# Side-chain replacements in a nanobody against sulfur carrier protein ThiS

The target is sulfur carrier protein ThiS: MNISVNGEPREVAPGTALDALVGTLTAAPSGVAAALNETVVPRARWSATALADGDRVEILTAVQGG

The starting nanobody, numbered sequentially along its chain: EVQLLESGGGEVQPGGSLRLSCAASGFTDEVSFSSWYRQAPGKQREWVSTIFSNGNTRYAESVKGRFTISRDNAKNTLYLQMSSLRAEDTAVYYCAKHVWKFEGGEPVGTVDTYWGQGTLVTVKP

Modelled complex:
């Protein structure tokens, strides 16, 4: 199935949950926020949040510095 | 009031160069990333490049080595230096800010995306 991550097209396996997707993008256990279709998904709900074809995911990571 | 204003688009020969600018106002206190997107006729808007607050950059594979994103913090202006332009680069180019809201140190609610009006880049045959 096809989704986007920060606008970039990606193909993921059917039934992929948000926590699995985030794990492929970063190894960091904290400092990461995710939104699905413009709605912030709290970290505690990532594993229970299944992705669907056409979903738009935004990821905010702790990669900032001065 | 927040605003994003693109400029620098125009017509260029294949192999030519352009520099796009995006002047931002009203964004100084938000947690956000700035990006360039483009939309060719009949296609979906596609991601081109992102610059993070620490200066790290990412690029779509189709533009790597040809495009450079940068910024001037004193002017609150985002740039896209485009080189080695090809016909496939013809599109309306948009700058975007994705603004995240926090309460008590936690991300909350929705992500607000602000878009400029777009600037047209045409690479002549």
């Amino acid at each position: 199935m096809n989704i986007s991550v920060n606008g970039e097209p990606r193909e993921v396996a059917p039934g992929t949950a948000l926590d699995a997707l985030v794990g492929t993008l970063t190894a960091a256990p904290s400092g990461v926020a995710a939104a699905l279709n413009e709605t912030v998904v709290p970290r505690a709900r990532w594993s229970a949040t299944a992705l669907a074809d056409g979903d738009r995911v935004e990821i905010l990571t702790a990669v900032q510095g001065g | 009031e927040v605003q994003l204003l693109e400029s620098g688009g125009g017509e260029v020969q294949p192999g030519g160069s352009l520099r796009l600018s995006c002047a931002a106002s009203g964004f100084t206190d938000e947690v956000s990333f700035s990006s360039w997107y483009r939309q060719a006729p009949g296609k979906q808007r596609e991601w081109v490049s992102t610059i993070f607050s620490n200066g790290n950059t990412r690029y779509a594979e189709s533009v790597k080595g040809r495009f450079t994103i940068s910024r001037d913090n004193a002017k609150n202006t985002l740039y896209l230096q485009m080189s080695s332009l090809r016909a496939e680069d013809t599109a309306v180019y948009y700058c975007a800010k994705h603004v995240w809201k926090f309460e008590g140190g936690e991300p909350v609610g929705t992500v607000d995306t602000y878009w400029g009006q777009g600037t047209l880049v045409t690479v002549k045959p």

All structures and changes in binding described here are computed predictions, not experimental observations.

## Design 1: p.Asn56Gly and p.Trp100Phe

The model suggests that p.Asn56Gly with p.Trp100Phe leaves affinity lower than at the start. The binder's Trp100, in CDR3, lies against target Ala33, Ala34, Ala35, Val40, Glu58 and Leu60, whereas its Asn56, in CDR2, has no stable partner. The variant cannot be placed reliably on ThiS, so there are no new contacts to inspect, and neither replacement can be blamed alone.

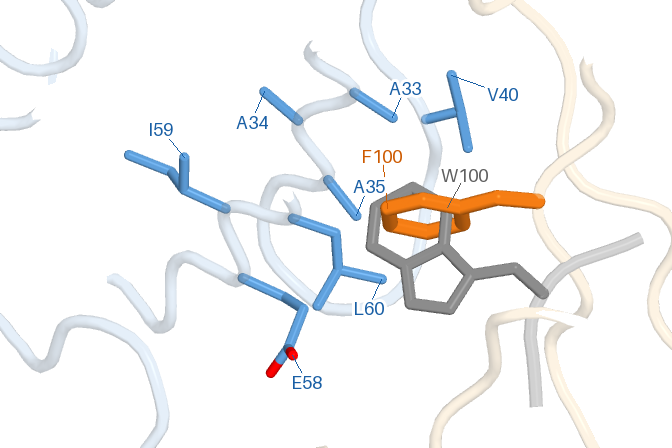
Close-up of p.Trp100Phe, with the old side chain gray, the new one orange, and target residues including Ala33, Val40 and Leu60 blue. Each close-up shows one of several predicted models, with close polar atoms joined by dashes; the description keeps to bonds found in a majority of the models.

## Design 2: p.Trp100Ile and p.Pro107Asp

Together, p.Trp100Ile and p.Pro107Asp are predicted to reduce affinity. In the starting binder, both CDR3 residues cover target Ala33 and Val40. No dependable complex emerges for the variant, but removing a broad ring and bringing a carboxylate to a nonpolar surface could each be costly.

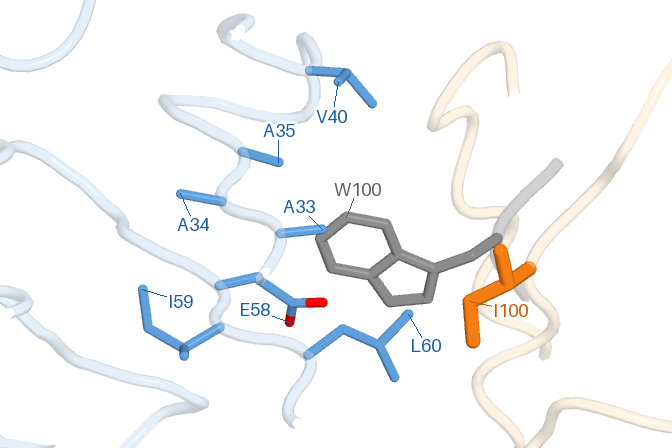
The p.Trp100Ile replacement, overlaid on the earlier complex near target Ala35, Val40 and Leu60.

## Design 3: p.Pro107Gly

The p.Pro107Gly variant is expected to bind far more weakly than the current lead, still the starting nanobody. Its position on ThiS is uncertain. Glycine has no side chain to offer target Ala33 and Val40, and it probably loosens CDR3 as well.

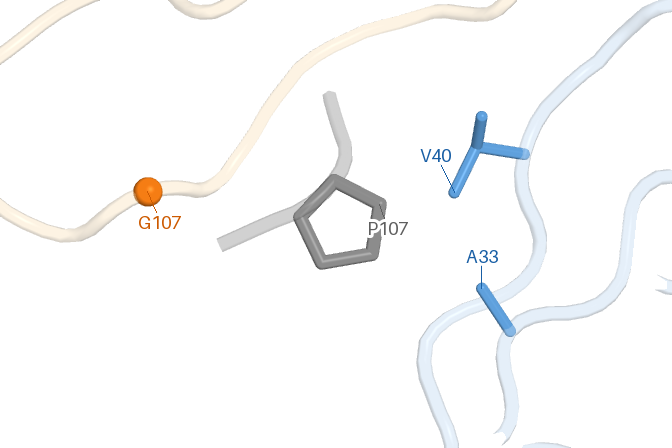
The p.Pro107Gly replacement, superimposed on the earlier complex beside target Ala33 and Val40.

## Design 4: p.Trp100Phe and p.Pro107Leu

With p.Trp100Phe and p.Pro107Leu, the modelled nanobody looks like a much worse binder than the current lead. Both CDR3 side chains stay hydrophobic, yet the variant finds no convincing fit. Nonpolar character alone seems insufficient around target Ala33 and Val40, where shape or loop geometry may also matter.

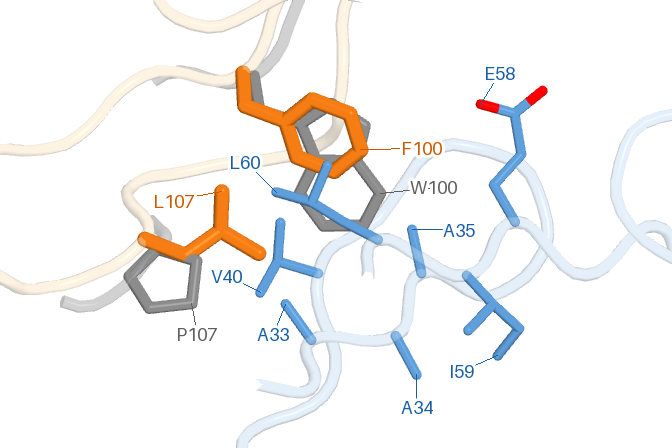
Overlay of p.Trp100Phe and p.Pro107Leu on the earlier complex, with target Ala33, Val40 and Leu60.

## Design 5: p.Asn54Ser

For p.Asn54Ser, the model expects binding to fall. The binder's Asn54, in CDR2, only grazes target Val63 and Gln64, and the serine variant has no trustworthy placement. Such faint contacts do not explain the loss.

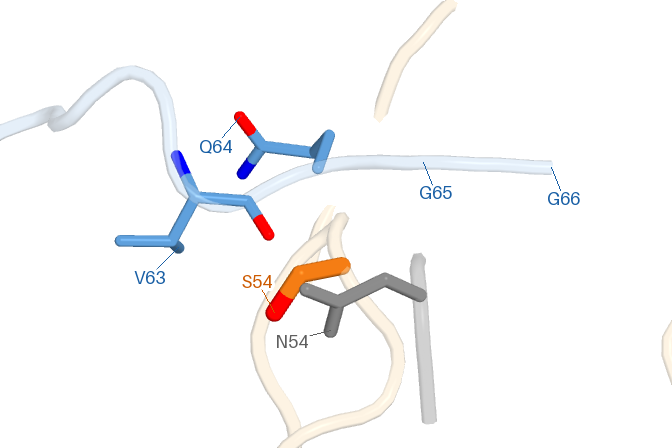
The p.Asn54Ser replacement, laid onto the earlier complex near target Val63 and Gln64.

## Design 6: p.Trp100Val and p.Gly109Gln

The model suggests that p.Trp100Val with p.Gly109Gln lowers affinity. The binder's Gly109, in CDR3, makes a main-chain hydrogen bond with the backbone of target Val40. Glutamine might disturb that pairing, and valine can cover much less surface than tryptophan, but the variant's docking is too uncertain to check either idea.

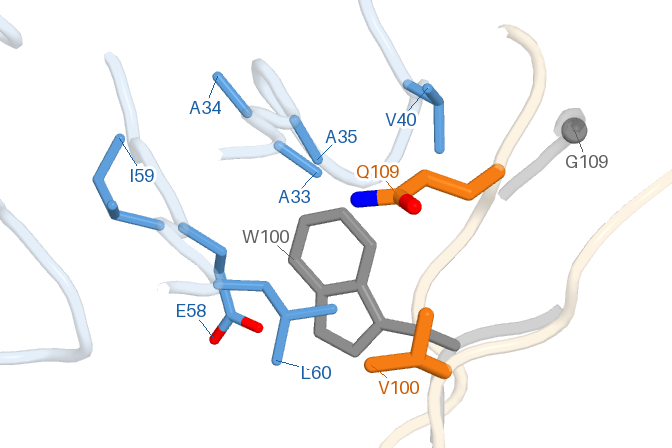
Overlay of p.Trp100Val and p.Gly109Gln on the earlier complex, with target Ala35, Val40 and Leu60.

## Design 7: p.Val31Leu and p.Val111Asn

The variant carrying p.Val31Leu and p.Val111Asn is predicted to bind far more weakly than the current lead. The binder's Val31, in CDR1, rests on target Leu60, while its Val111, in CDR3, pairs backbone to backbone with target Glu38. The variant has no well-defined binding mode. Leucine may crowd the first site, or asparagine may support an extended backbone less well at the second.

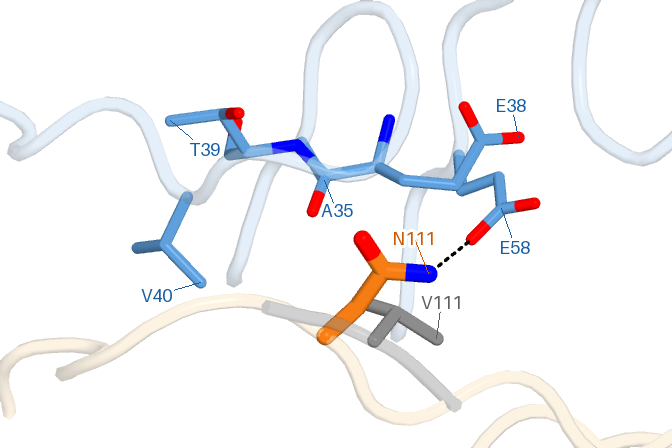
The p.Val111Asn replacement with target Glu38, Thr39 and Val40.

## Design 8: p.Phe52Lys

In the model, p.Phe52Lys looks like neither a better nor a worse binder than the current lead. This CDR2 position trades a glancing contact with target Gln64 for one with target Asn6, and binder Phe33 settles against target Ile59. Neither side chain at 52 appears to contribute much, and the starting sequence is kept.

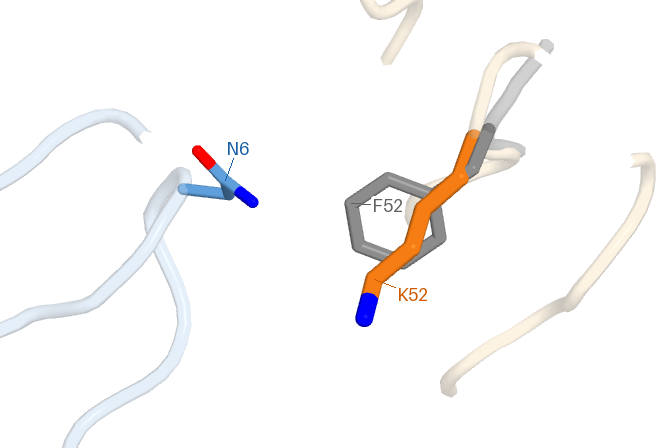
The p.Phe52Lys replacement beside target Asn6, with the old binder laid onto the new complex.

## Design 9: p.Phe33Tyr and p.Trp100Phe

For p.Phe33Tyr with p.Trp100Phe, the model expects binding to rise. In CDR1, binder Phe33 only brushes target Ile59 and Leu60, whereas Tyr33 packs against target Asn6 and Glu58 and hydrogen-bonds to the latter. Binder Phe100 keeps the tryptophan's partners except target Ala34. CDR2 also engages: Thr50 and Ser53 bond to the backbone of target Asn6 and Thr61, respectively, and binder Asn54 bonds to Thr61 too.

The new hydroxyl is a tempting explanation, although this pair does not isolate it. Both replacements are carried forward.

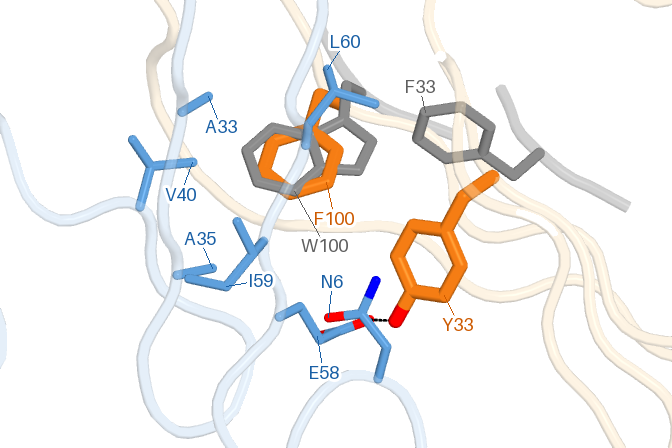
The p.Phe33Tyr and p.Trp100Phe replacements among target Asn6, Val40, Glu58 and Leu60.

## Design 10: p.Tyr33Leu

The model suggests that p.Tyr33Leu leaves affinity below that of the new lead. The variant cannot be positioned with confidence. Leucine lacks both the flat ring that meets target Asn6 and the hydroxyl that can bond to target Glu58, which plausibly accounts for the drop.

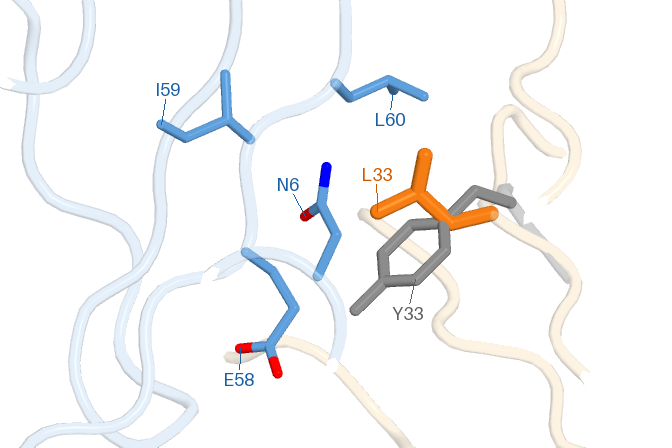
The p.Tyr33Leu replacement with target Asn6, Glu58 and Leu60.

## Design 11: p.Phe52Gln

The p.Phe52Gln replacement is predicted to enhance affinity. In the current lead, binder Phe52 leans on target Asn6; glutamine instead hydrogen-bonds to the backbone of target Ile59 and Thr61. Its amide can both donate and accept, which seems to suit this stretch of main chain.

Binder Tyr33 gains a hydrogen bond to target Asn6, while framework Trp47 leaves target Pro9 and binder Ser53 loses its bond to target Thr61. Gln52 joins the lead.

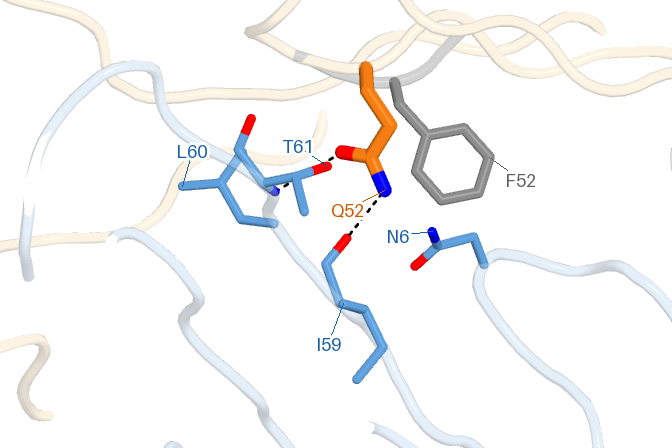
The p.Phe52Gln replacement with target Asn6, Ile59 and Thr61.

## Design 12: p.Tyr33Phe and p.Asn54Pro

The variant with p.Tyr33Phe and p.Asn54Pro is expected to show weaker binding than the current lead. Binder Phe33 preserves the ring's packing but gives up the hydrogen bonds to target Asn6 and Glu58. Binder Pro54, which has no backbone NH, loses the asparagine's main-chain bond and packing with target Thr61, and binder His98 lets go of Glu58.

New contacts from binder Gln52 to target Leu60 and from binder Asn56 to Thr61 apparently do not compensate. Either replacement could be responsible.

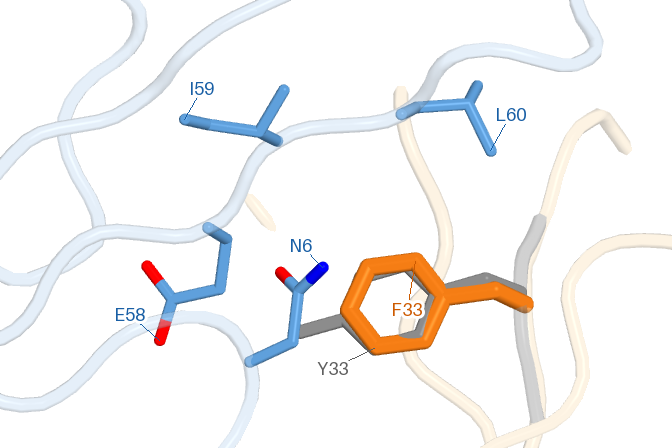
The p.Tyr33Phe replacement beside target Asn6, Glu58 and Leu60.

## Design 13: p.Arg58Gly and p.Phe100Ile

With p.Arg58Gly and p.Phe100Ile, the modelled variant looks like a far worse binder than the current lead. Removing Arg58 from CDR2 abolishes a salt bridge to target Glu8, though it also takes a positive charge away from target Arg10. Binder Ile100 touches target Val40 and Leu60 but lacks the ring's contacts with target Ala33 and Glu58.

Binder Ser53 and Phe102 also come off Leu60, and binder Tyr33 loses its bond to target Asn6, although Ser53 regains its bond to target Thr61. Lost charge pairing and thinner packing may both contribute.

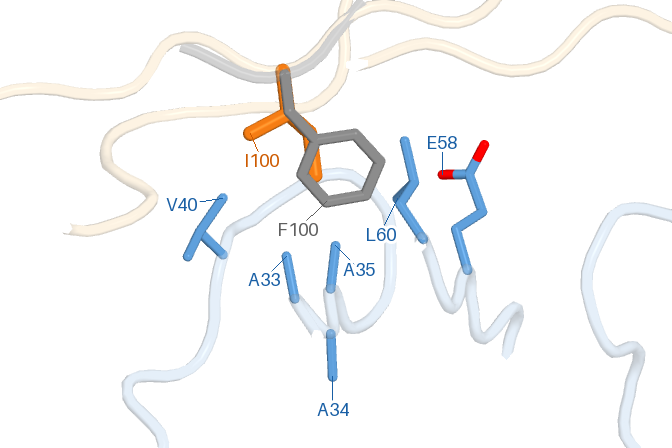
The p.Phe100Ile replacement with target Ala33, Val40, Glu58 and Leu60.

## Design 14: p.Tyr33Arg

For p.Tyr33Arg, the model expects binding to fall. The arginine has respectable contacts: a salt bridge with target Glu58, plus packing and hydrogen bonds with target Asn6. However, the tyrosine's contact with target Leu60 disappears, as does the bond from binder His98 to Glu58. A new charge pair seems not to repay what it displaces here.

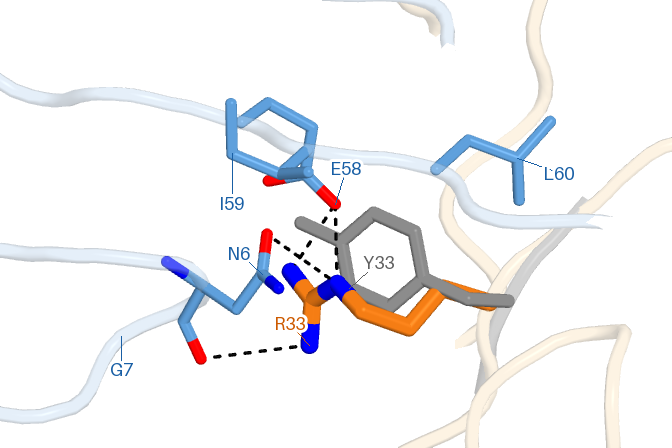
The p.Tyr33Arg replacement near target Asn6, Gly7, Glu58 and Leu60.

## Design 15: p.Tyr33Ser and p.Phe100Asn

The model suggests that p.Tyr33Ser with p.Phe100Asn leaves affinity much lower than before. Both original rings lie against target Glu58 and Leu60, and without them no reliable complex is found. Small polar side chains probably cannot fill that space.

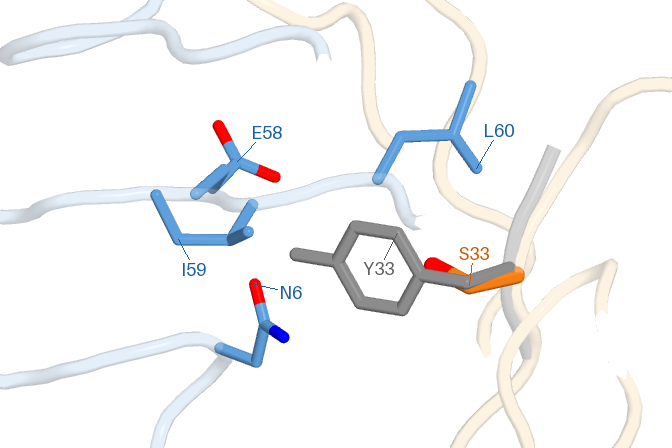
The p.Tyr33Ser replacement, overlaid on the earlier complex with target Asn6, Glu58 and Leu60.

## Design 16: p.Ser53Pro

The p.Ser53Pro replacement is predicted to enhance affinity. Where binder Ser53 meets only target Leu60, proline spreads across Leu60, Thr61 and Ala62, and binder Phe100 picks up target Ala34. The proline ring adds nonpolar surface and may also steady CDR2 between its hydrogen-bonding neighbours, Gln52 and Asn54. This design becomes the current lead.

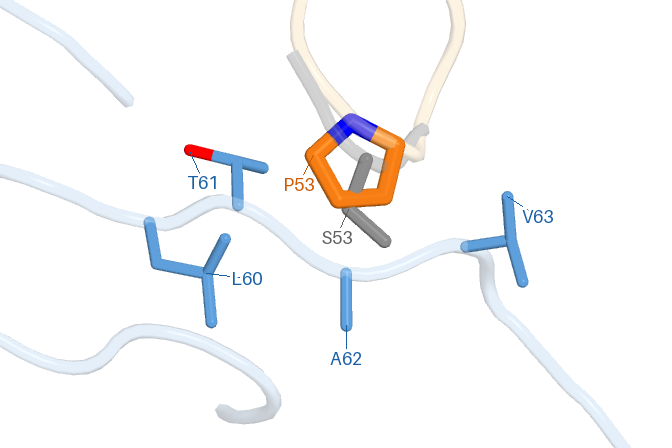
The p.Ser53Pro replacement with target Leu60, Thr61 and Ala62.

## Design 17: p.Gln52Tyr

The p.Gln52Tyr variant is expected to bind far more weakly than the current lead. Its placement is unresolved, but a bulky phenol is unlikely to reproduce the glutamine's bonds to the backbone of target Ile59 and Thr61. That reading agrees with the earlier preference for glutamine over phenylalanine.

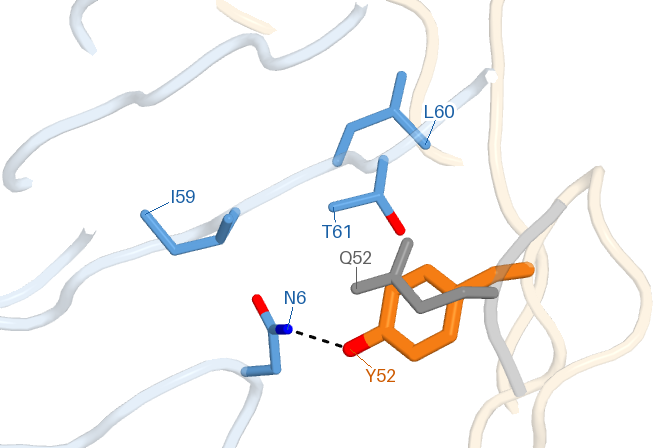
The p.Gln52Tyr replacement, superimposed on the earlier complex near target Asn6, Ile59 and Thr61.

## Design 18: p.Pro107Ala

In the model, p.Pro107Ala looks about as good a binder as the current lead, which keeps its proline. Alanine holds on to target Val40 and gives up target Ala33. Set against the large loss with glycine, this suggests that a small nonpolar side chain is enough, although the two were tried in different backgrounds.

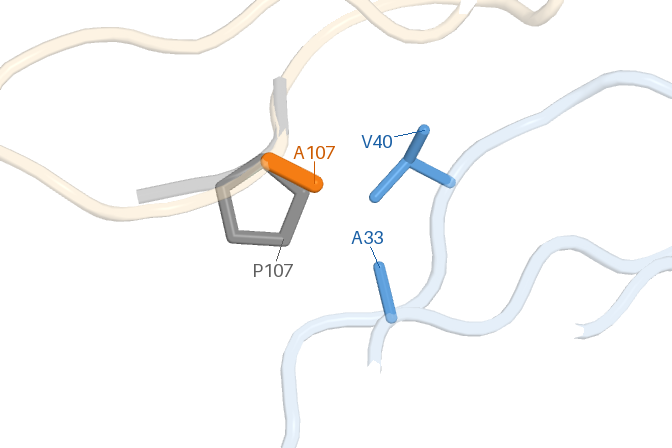
The p.Pro107Ala replacement beside target Ala33 and Val40.

## The final design: p.Phe33Tyr, p.Phe52Gln, p.Ser53Pro and p.Trp100Phe

Design 16 is the best overall, and is predicted to bind far better than the starting nanobody.

Its sequence is: EVQLLESGGGEVQPGGSLRLSCAASGFTDEVSYSSWYRQAPGKQREWVSTIQPNGNTRYAESVKGRFTISRDNAKNTLYLQMSSLRAEDTAVYYCAKHVFKFEGGEPVGTVDTYWGQGTLVTVKP

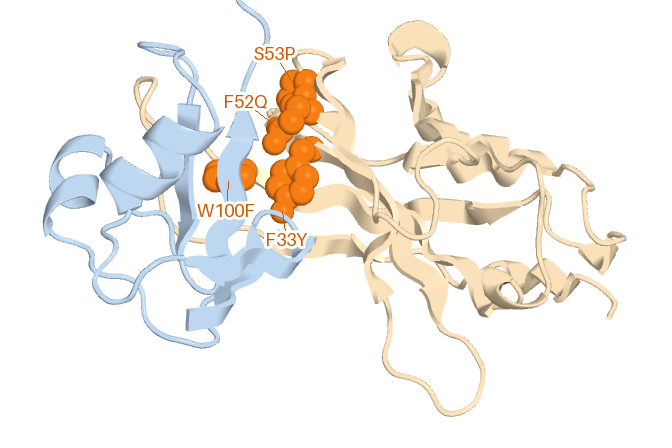
The whole final complex, with ThiS pale blue, the nanobody pale orange, and side chains that differ from the start as orange spheres.

## What ThiS wants from a binder

The predictions favor aromatic rings at binder positions 33 and 100, both lying against target Glu58 and Leu60. Tyrosine suits 33, apparently because it combines packing with hydrogen bonds to target Asn6 and Glu58. Phenylalanine at 100 also covers target Ala33 to Ala35 and Val40, although no design compares it with tryptophan in isolation.

In CDR2, they favor glutamine at 52 to bond with the backbone of target Ile59 and Thr61, proline at 53 to cover target Leu60 to Ala62, and asparagine at 54 against Thr61. At binder position 107, a compact nonpolar residue, proline or alanine, serves against target Val40.

The favored design also keeps a supporting rim, whose members are not tested singly. Binder Arg58 pairs with target Glu8, binder His98 bonds to target Glu58, and binder Trp47 and Thr50 bond to the backbone of target Asn6. Binder Val31 and Phe102 rest on target Leu60, while binder Gly109 and Val111 pair with the main chain of target Val40 and Glu38.

On the binder, the predictions argue against leucine or arginine at 33, tyrosine at 52, serine at 54 and glycine at 107. Nonaromatic residues at 100 also fare poorly, though always alongside a second replacement. Overall, they favor side chains that add hydrogen bonds or close packing while keeping the target's nonpolar surface covered.